Scientist: The target is a DUF305 domain-containing protein from a Gemmatimonadota bacterium: MKRSYSPVLLLSAFAVSLASCGGAARSAADLEALAARNRQGHSPADVRFMANMIPHHAQAVLFAGWAESHEASSSIQIFCARMVVAQRDEIVTMRSWLLERDEPAPPAEYSRMRMPADTDHHAMSGMLTEAQLNELDNARGADFDRLFLKYMITHHEGALAMVDELFSSYGGAQNDFIFKLASDMYADQTTEIEHMQVILDTYEPGW

The starting antibody Fv, with its heavy chain (HC) and light chain (LC) each numbered sequentially, is: VH: DVQLQESGPGLVKPSQSLSLTCSVTGYSIIDIYNLNWIRQFPGNKLEWMGYIRREGKTYYNPSLKNRVSITRDTSKNQFFLKLNSVTAEDTARYYCTRIRDKGMYWGQGTLVTVSA VL: DIVMTQSQKFMSTSVGDRVSITCKASQNVLNLLAWYQQKPGQSPKLLIYSASNRYTGVPDRFTGSGSGTDFTLTINNMKSEDLADYFCQQFFSLPLTFGAGTKLELK

Modelled complex:
Amino acid sequence: MKRSYSPVLLLSAFAVSLASCGGAARSAADLEALAARNRQGHSPADVRFMANMIPHHAQAVLFAGWAESHEASSSIQIFCARMVVAQRDEIVTMRSWLLERDEPAPPAEYSRMRMPADTDHHAMSGMLTEAQLNELDNARGADFDRLFLKYMITHHEGALAMVDELFSSYGGAQNDFIFKLASDMYADQTTEIEHMQVILDTYEPGW
Amino acid sequence: DVQLQESGPGLVKPSQSLSLTCSVTGYSIIDIYNLNWIRQFPGNKLEWMGYIRREGKTYYNPSLKNRVSITRDTSKNQFFLKLNSVTAEDTARYYCTRIRDKGMYWGQGTLVTVSA
Amino acid sequence: DIVMTQSQKFMSTSVGDRVSITCKASQNVLNLLAWYQQKPGQSPKLLIYSASNRYTGVPDRFTGSGSGTDFTLTINNMKSEDLADYFCQQFFSLPLTFGAGTKLELK
């Protein structure tokens, strides 16, 4: 469940405006901004989860989006189309959550040309390397299907690990919204892994 | 041609265990992603009982309440069904199957009757 | 569990007829649906995969259609060798589940 903040949460802009009124942290807007942040209740673990899950989802959107152009079977194309919509919706949700809290929000789209070395995708678990993306991008038909399923299952398992890390981190998911978002994501990703495994089982062993 | 052939006792007493063997010829079971057991009751209803994947992990129909186990012996190219604590309601024709080309391929089936 | 419903248990038909057998899934299974034909005393045989693709050697009088929750197997120009039980089965979620079957009978 997603709760939009009322116009009152534009207090960040209002607080910035009132902070220019000169007093130290004593302005009414500064005090209200601090109180609003305390009332929302979130942790560094929550911010890290949201910030890391966005590029994780964005990568899934990228290579799931190749299904039609790469001659995937009709089953894979249907599955990918639904996944892309759901993952994009979650990206919007996570970006909005960060922006409403004046936290940096990673881009909604995955860029293969702008992967900084210090954002180690191996640490985010299950993300495809550039070599793996190239391998998948070069695959067609049944070869695409098998590689897509293999890589997307691993990618989803990484998302489950990221949710587990959130729940085991100090202060993680103490907010009802974050707890519900992460729990729903875990359930949905688990179900999708099962579906992808059933589909993969319909292909001849290739490796 | 891959062949699946079920074998085992045709009659089992209530409360005992049912044990069946599926012998596979024409292909190595280490190259098959999943091997299933499916049963067909009197009246034709089909029930998927579970499968074992190439890596050895098993998945079972929850309706069987943990009474079922599936194992394999790759050196004999066989896989097995065990169903514990049987009742007359387990009377059925039992098939071993494999998935290929997005569909199931069935053995001949073996009738198992559970009766005192 | 995904319940697969074949609402007609029996269908009376004649040679040469067009026959349509329906299957309804309790939830969206995409096109991950197979149809099997079972003749008396035989094992089920794959007929249609992925809702609409005929398996090798299946005559073109058999067509599958539908996606999501509503699926149909159509037999055009029905022949006597087509008298059998027909089952649908979903490949979307475990446990794998089957329809109860539809038996074609002569009028």

Colleague: All structures and binding outcomes here are computed, and none has been tested experimentally.

Scientist: HC N34, in CDR-H1, hydrogen-bonds to the backbone of target D201. Does N to R at position 34 undermine binding?

Colleague: Yes, severely, according to the prediction. The mutant has no reliable binding pose, so the starting sequence remains the working design. Arginine could complement D201's charge, but it is probably too long for this spot.

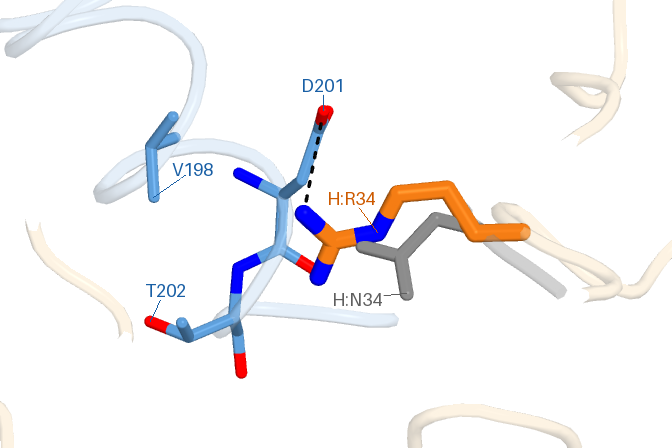
HC N to R at position 34 near target V198, D201 and T202, with the old side chain gray, the new one orange and target residues blue. Dashes in these pictures mark polar contacts in a single prediction; the text goes by what most predictions agree on, which may be fewer bonds.

Scientist: Suppose that same hydrogen-bonding residue gets N to T at position 34. What happens?

Colleague: Predicted binding improves, and this becomes the working design. T34 only grazes target D201, so the hydrogen bond looks dispensable. A compact side chain may simply fit better.

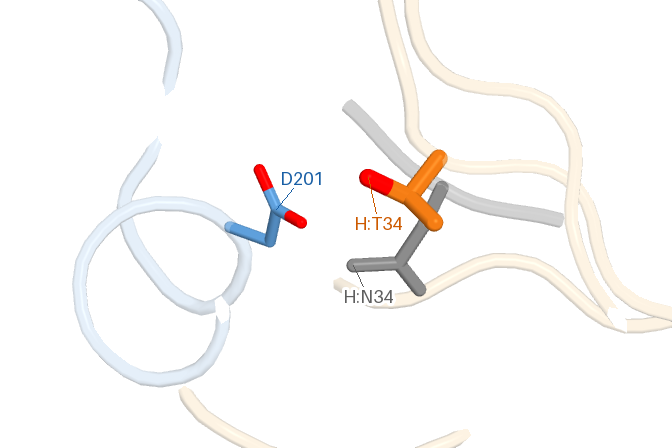
HC N to T at position 34 beside target D201.

Scientist: HC K102, in CDR-H3, rests against target T202 and Y203, with a backbone-to-backbone hydrogen bond to T202 and another hydrogen bond to Y203. Does K to L at position 102 loosen the hold?

Colleague: Yes, the predicted hold is far weaker, with no dependable pose, so K102 stays. Leucine's side chain cannot form hydrogen bonds, which may matter at the end of this target helix.

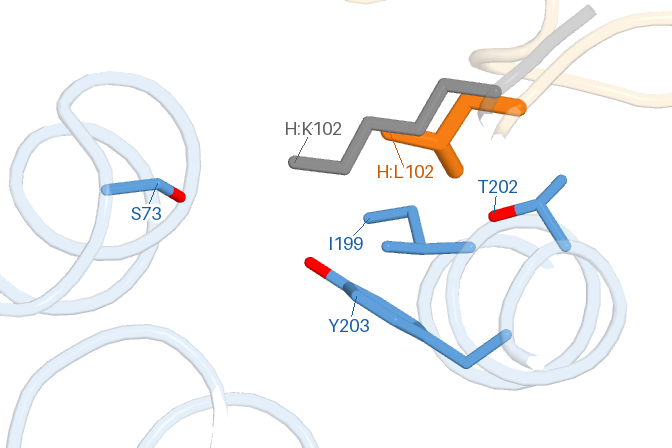
HC K to L at position 102 with target S73, I199, T202 and Y203.

Scientist: LC L30 lies against target I78 and F79, while LC F92 contacts target H195 and hydrogen-bonds to it through its backbone. Do L to M at position 30 and F to S at position 92 undercut the working design?

Colleague: Yes, heavily. The prediction cannot settle on a pose, and both edits are dropped. Serine gives up a large nonpolar surface and methionine is floppier than leucine, so either could be responsible.

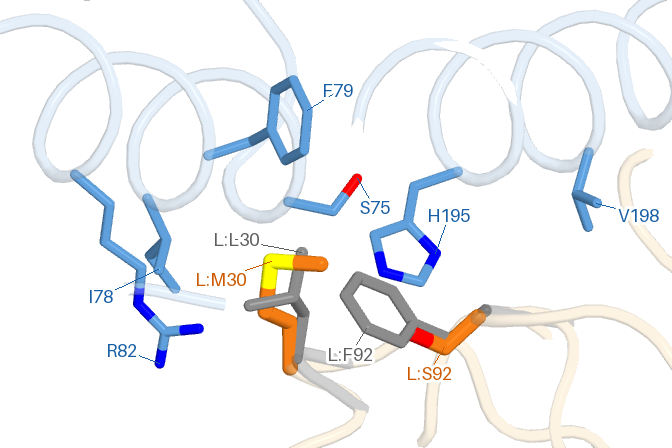
LC L to M at position 30 and F to S at position 92, overlaid on the earlier pose, with target S75, I78, F79, R82, H195 and V198.

Scientist: LC S93, in CDR-L3, just brushes target E194, H195 and V198. What would S to Y at position 93 do?

Colleague: Binding would probably weaken sharply. No convincing pose emerges, and we keep serine. Its light contact may reflect a narrow gap that cannot take a ring.

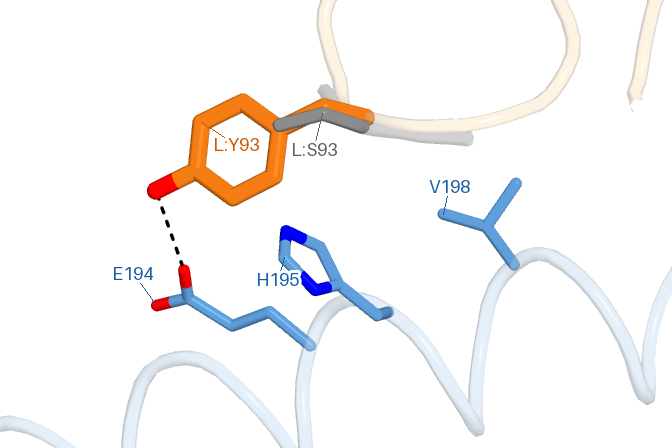
LC S to Y at position 93 facing target E194, H195 and V198.

Scientist: HC R53 forms a salt bridge with target D201, and touches and hydrogen-bonds to target Q197. LC N31 hydrogen-bonds to target S74 and sits against S75. Do HC R to Y at position 53 and LC N to V at position 31 reduce the hold?

Colleague: Yes, the predicted hold drops steeply and the pose becomes uncertain, so neither is kept. One edit removes a charge pair and the other a polar partner for serine. Both losses could hurt, but this mutant cannot separate them.

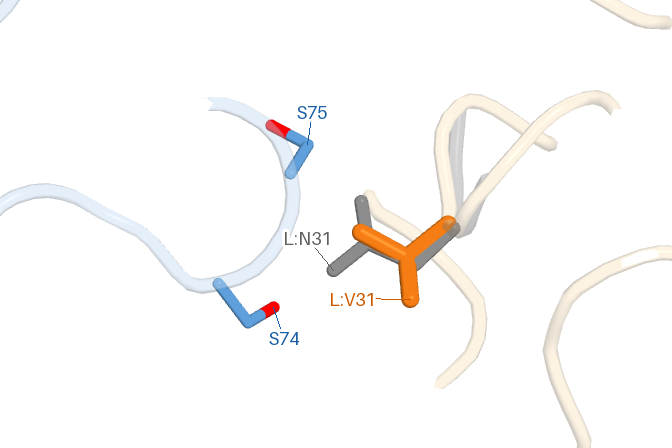
LC N to V at position 31, overlaid on the earlier pose, beside target S74 and S75.

Scientist: HC R100, in CDR-H3, lies along target E204 and makes a salt bridge with it. Does R to T at position 100 undermine that arrangement?

Colleague: Yes, the mutant is predicted to be far worse, without a trustworthy pose. R100 stays. Threonine probably lacks the reach and charge needed for this acidic stretch of the target's tail.

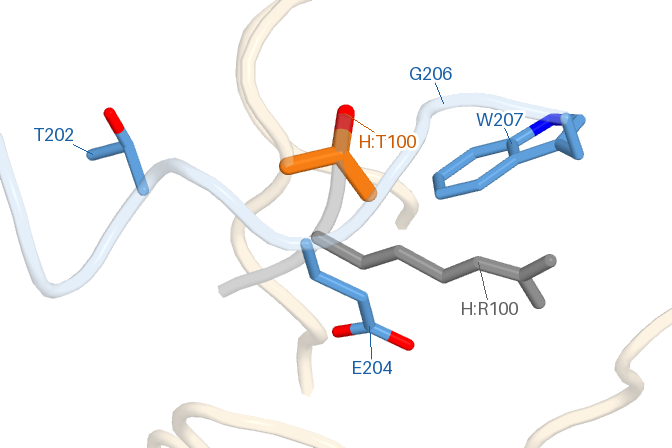
HC R to T at position 100 with target T202, E204, G206 and W207.

Scientist: Suppose we combine HC R to L at position 100 with LC F to V at position 92, changing the residues that meet target E204 and H195, respectively. What then?

Colleague: Binding would likely be much weaker. There is no credible pose, and the pair is discarded. Given the threonine result, losing arginine might be enough, so we learn little about valine.

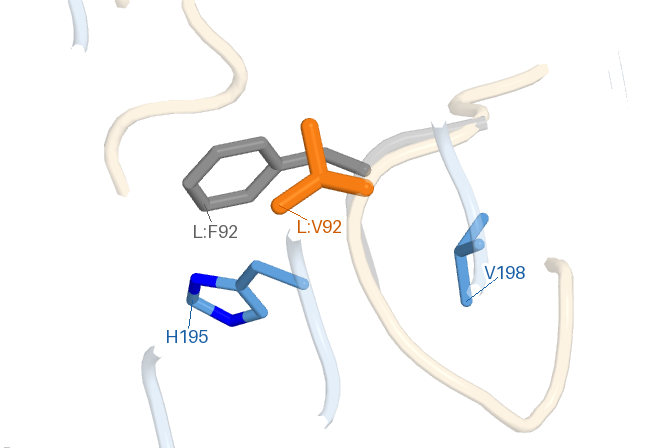
LC F to V at position 92 near target H195 and V198.

Scientist: HC R54, in CDR-H2, leans on target W207, and LC F92 still meets target H195. Do HC R to Y at position 54 and LC F to Q at position 92 weaken the grip?

Colleague: Yes, greatly, in the prediction. The mutant finds no clear pose, and the working design stands. Tyrosine removes a positive charge near an acidic region, and glutamine makes a nonpolar contact polar. Either might explain it.

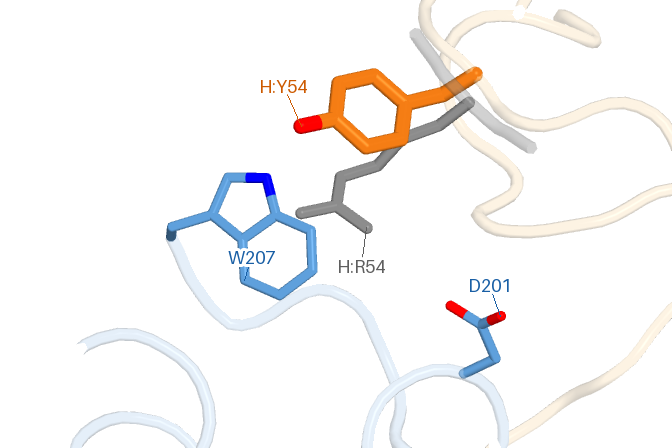
HC R to Y at position 54, overlaid on the earlier pose, with target D201 and W207.

Scientist: In CDR-L3, LC F91 presses on target T202 and LC L96 skims target V198. Do F to S at position 91 and L to I at position 96 erode the interface?

Colleague: Yes, predicted binding is much poorer, with no reliable pose, and both are set aside. Serine may leave a cavity, although isoleucine's different branching could also disturb the loop.

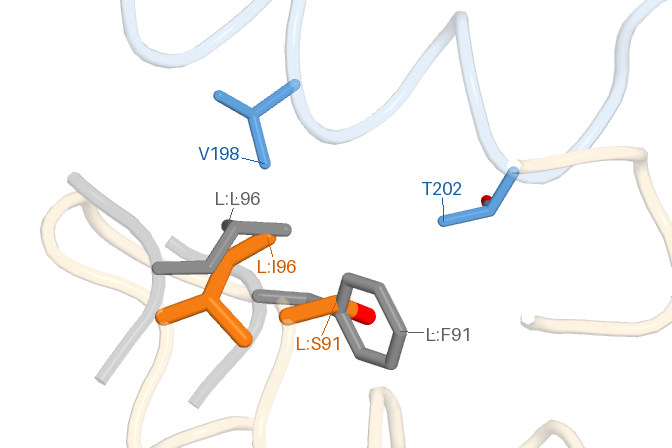
LC F to S at position 91 and L to I at position 96 near target V198 and T202.

Scientist: Back to LC N31, which hydrogen-bonds to target S74 and contacts S75. What would N to D at position 31 do?

Colleague: It would likely strengthen binding, and it joins the working design. D31 hydrogen-bonds to both serines and still rests on S75, though LC L30 loses its packing against target I78. The serines sit near the start of a helix, where a carboxylate is often a favorable hydrogen-bond acceptor.

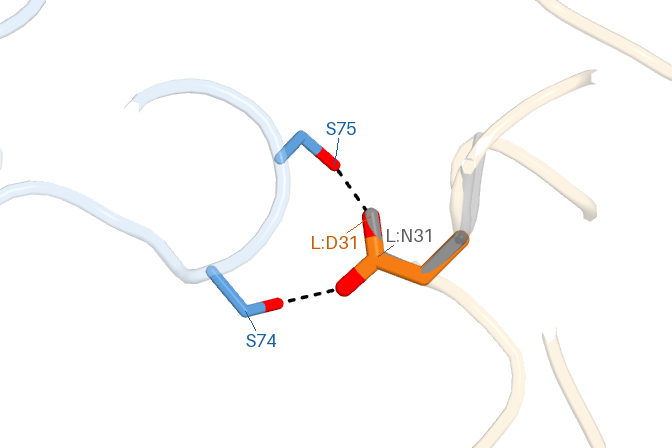
LC N to D at position 31 beside target S74 and S75.

Scientist: HC K102 contacts and hydrogen-bonds to target T202 and Y203, whereas LC Y55 has no consistent target contact. Do HC K to H at position 102 and LC Y to H at position 55 reduce the hold?

Colleague: No, the predicted hold becomes firmer, and both are carried forward. HC H102 keeps the packing and the backbone bond, and trades the hydrogen bond to Y203 for another to T202. Unlike leucine, histidine offers polar groups as well as a surface to pack against. LC H55 remains out of steady contact, but an indirect contribution is possible, so neither edit gets sole credit.

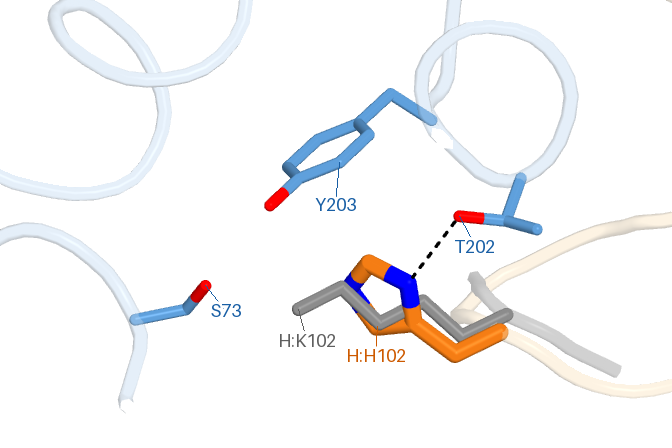
HC K to H at position 102 with target S73, T202 and Y203.

Scientist: LC F91 contacts target T202, and LC F92 has its packing and backbone hydrogen bond with target H195. Do F to L at position 91 and F to L at position 92 undermine the working design?

Colleague: No, they are predicted to build on it, and both stay. L91 only brushes target V198 and T202, while L92 loses the hydrogen bond but lies against both H195 and I199. HC Y33 gains a backbone hydrogen bond to target E204 and HC R100 now reaches target G206 and W207, though HC R53 stops packing against target Q197. Perhaps leucines keep enough nonpolar bulk while letting the Fv settle differently. Their separate effects are unknown.

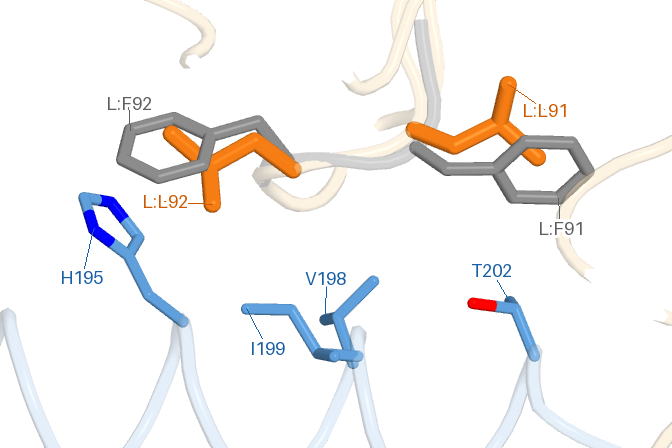
LC F to L at positions 91 and 92 with target H195, V198, I199 and T202.

Scientist: LC Y49, in the framework, lies against target W207 and hydrogen-bonds to it. Suppose we make Y to I at position 49?

Colleague: Binding would probably weaken, so tyrosine stays. I49 makes no lasting target contact, and HC H102 loses a hydrogen bond to the backbone of target T202, although HC R53 regains its packing on target Q197. W207 seems to benefit from tyrosine's ring and hydroxyl.

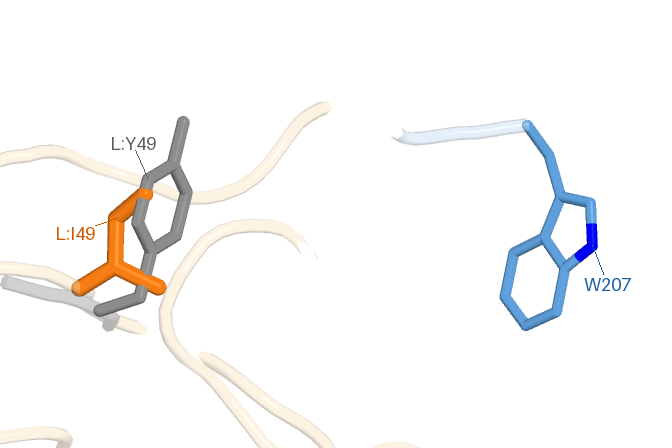
LC Y to I at position 49 beside target W207.

Scientist: Which design is best overall?

Colleague: The one with HC T34 and H102 and LC D31, H55, L91 and L92. It is predicted to bind far better than the start, with a confidently modelled interface: VH: DVQLQESGPGLVKPSQSLSLTCSVTGYSIIDIYTLNWIRQFPGNKLEWMGYIRREGKTYYNPSLKNRVSITRDTSKNQFFLKLNSVTAEDTARYYCTRIRDHGMYWGQGTLVTVSA VL: DIVMTQSQKFMSTSVGDRVSITCKASQNVLDLLAWYQQKPGQSPKLLIYSASNRHTGVPDRFTGSGSGTDFTLTINNMKSEDLADYFCQQLLSLPLTFGAGTKLELK

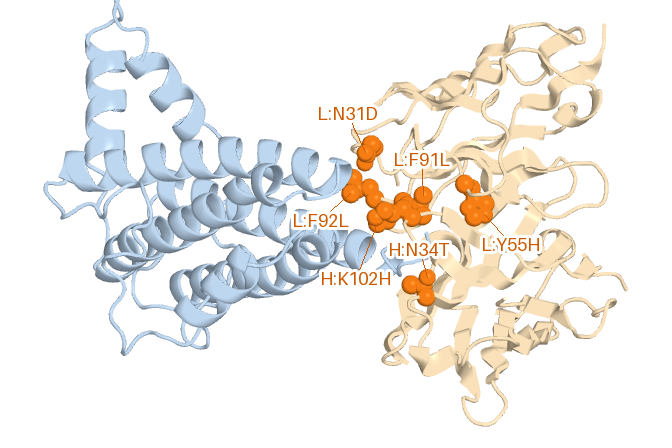
The whole final complex, with the target pale blue, the binder pale orange and side chains that differ from the start as orange spheres.

Scientist: So what does this target want from a binder?

Colleague: The predictions favor gripping its last helix and tail. Around target D201, that means compact HC T34, hydrogen-bonding HC Y51 and positively charged HC R53. Target T202 and Y203 suit a residue that both packs and hydrogen-bonds, such as HC H102. Along the tail, HC R100 covers target E204, G206 and W207, HC R98 supplies the salt bridge to E204 in the final model, and aromatic LC Y49 holds W207.

The target's S74 and S75 favor an acceptor such as LC D31. Nearby, LC leucines 30, 32, 92 and 94 provide nonpolar cover for target I78, F79, H195, V198 and I199.

The predictions argue against large side chains at HC 34 and LC 93, leucine at HC 102, and giving up HC R100 or LC Y49. Small or polar replacements at LC 91 and 92 also look risky, though they appear only alongside other edits.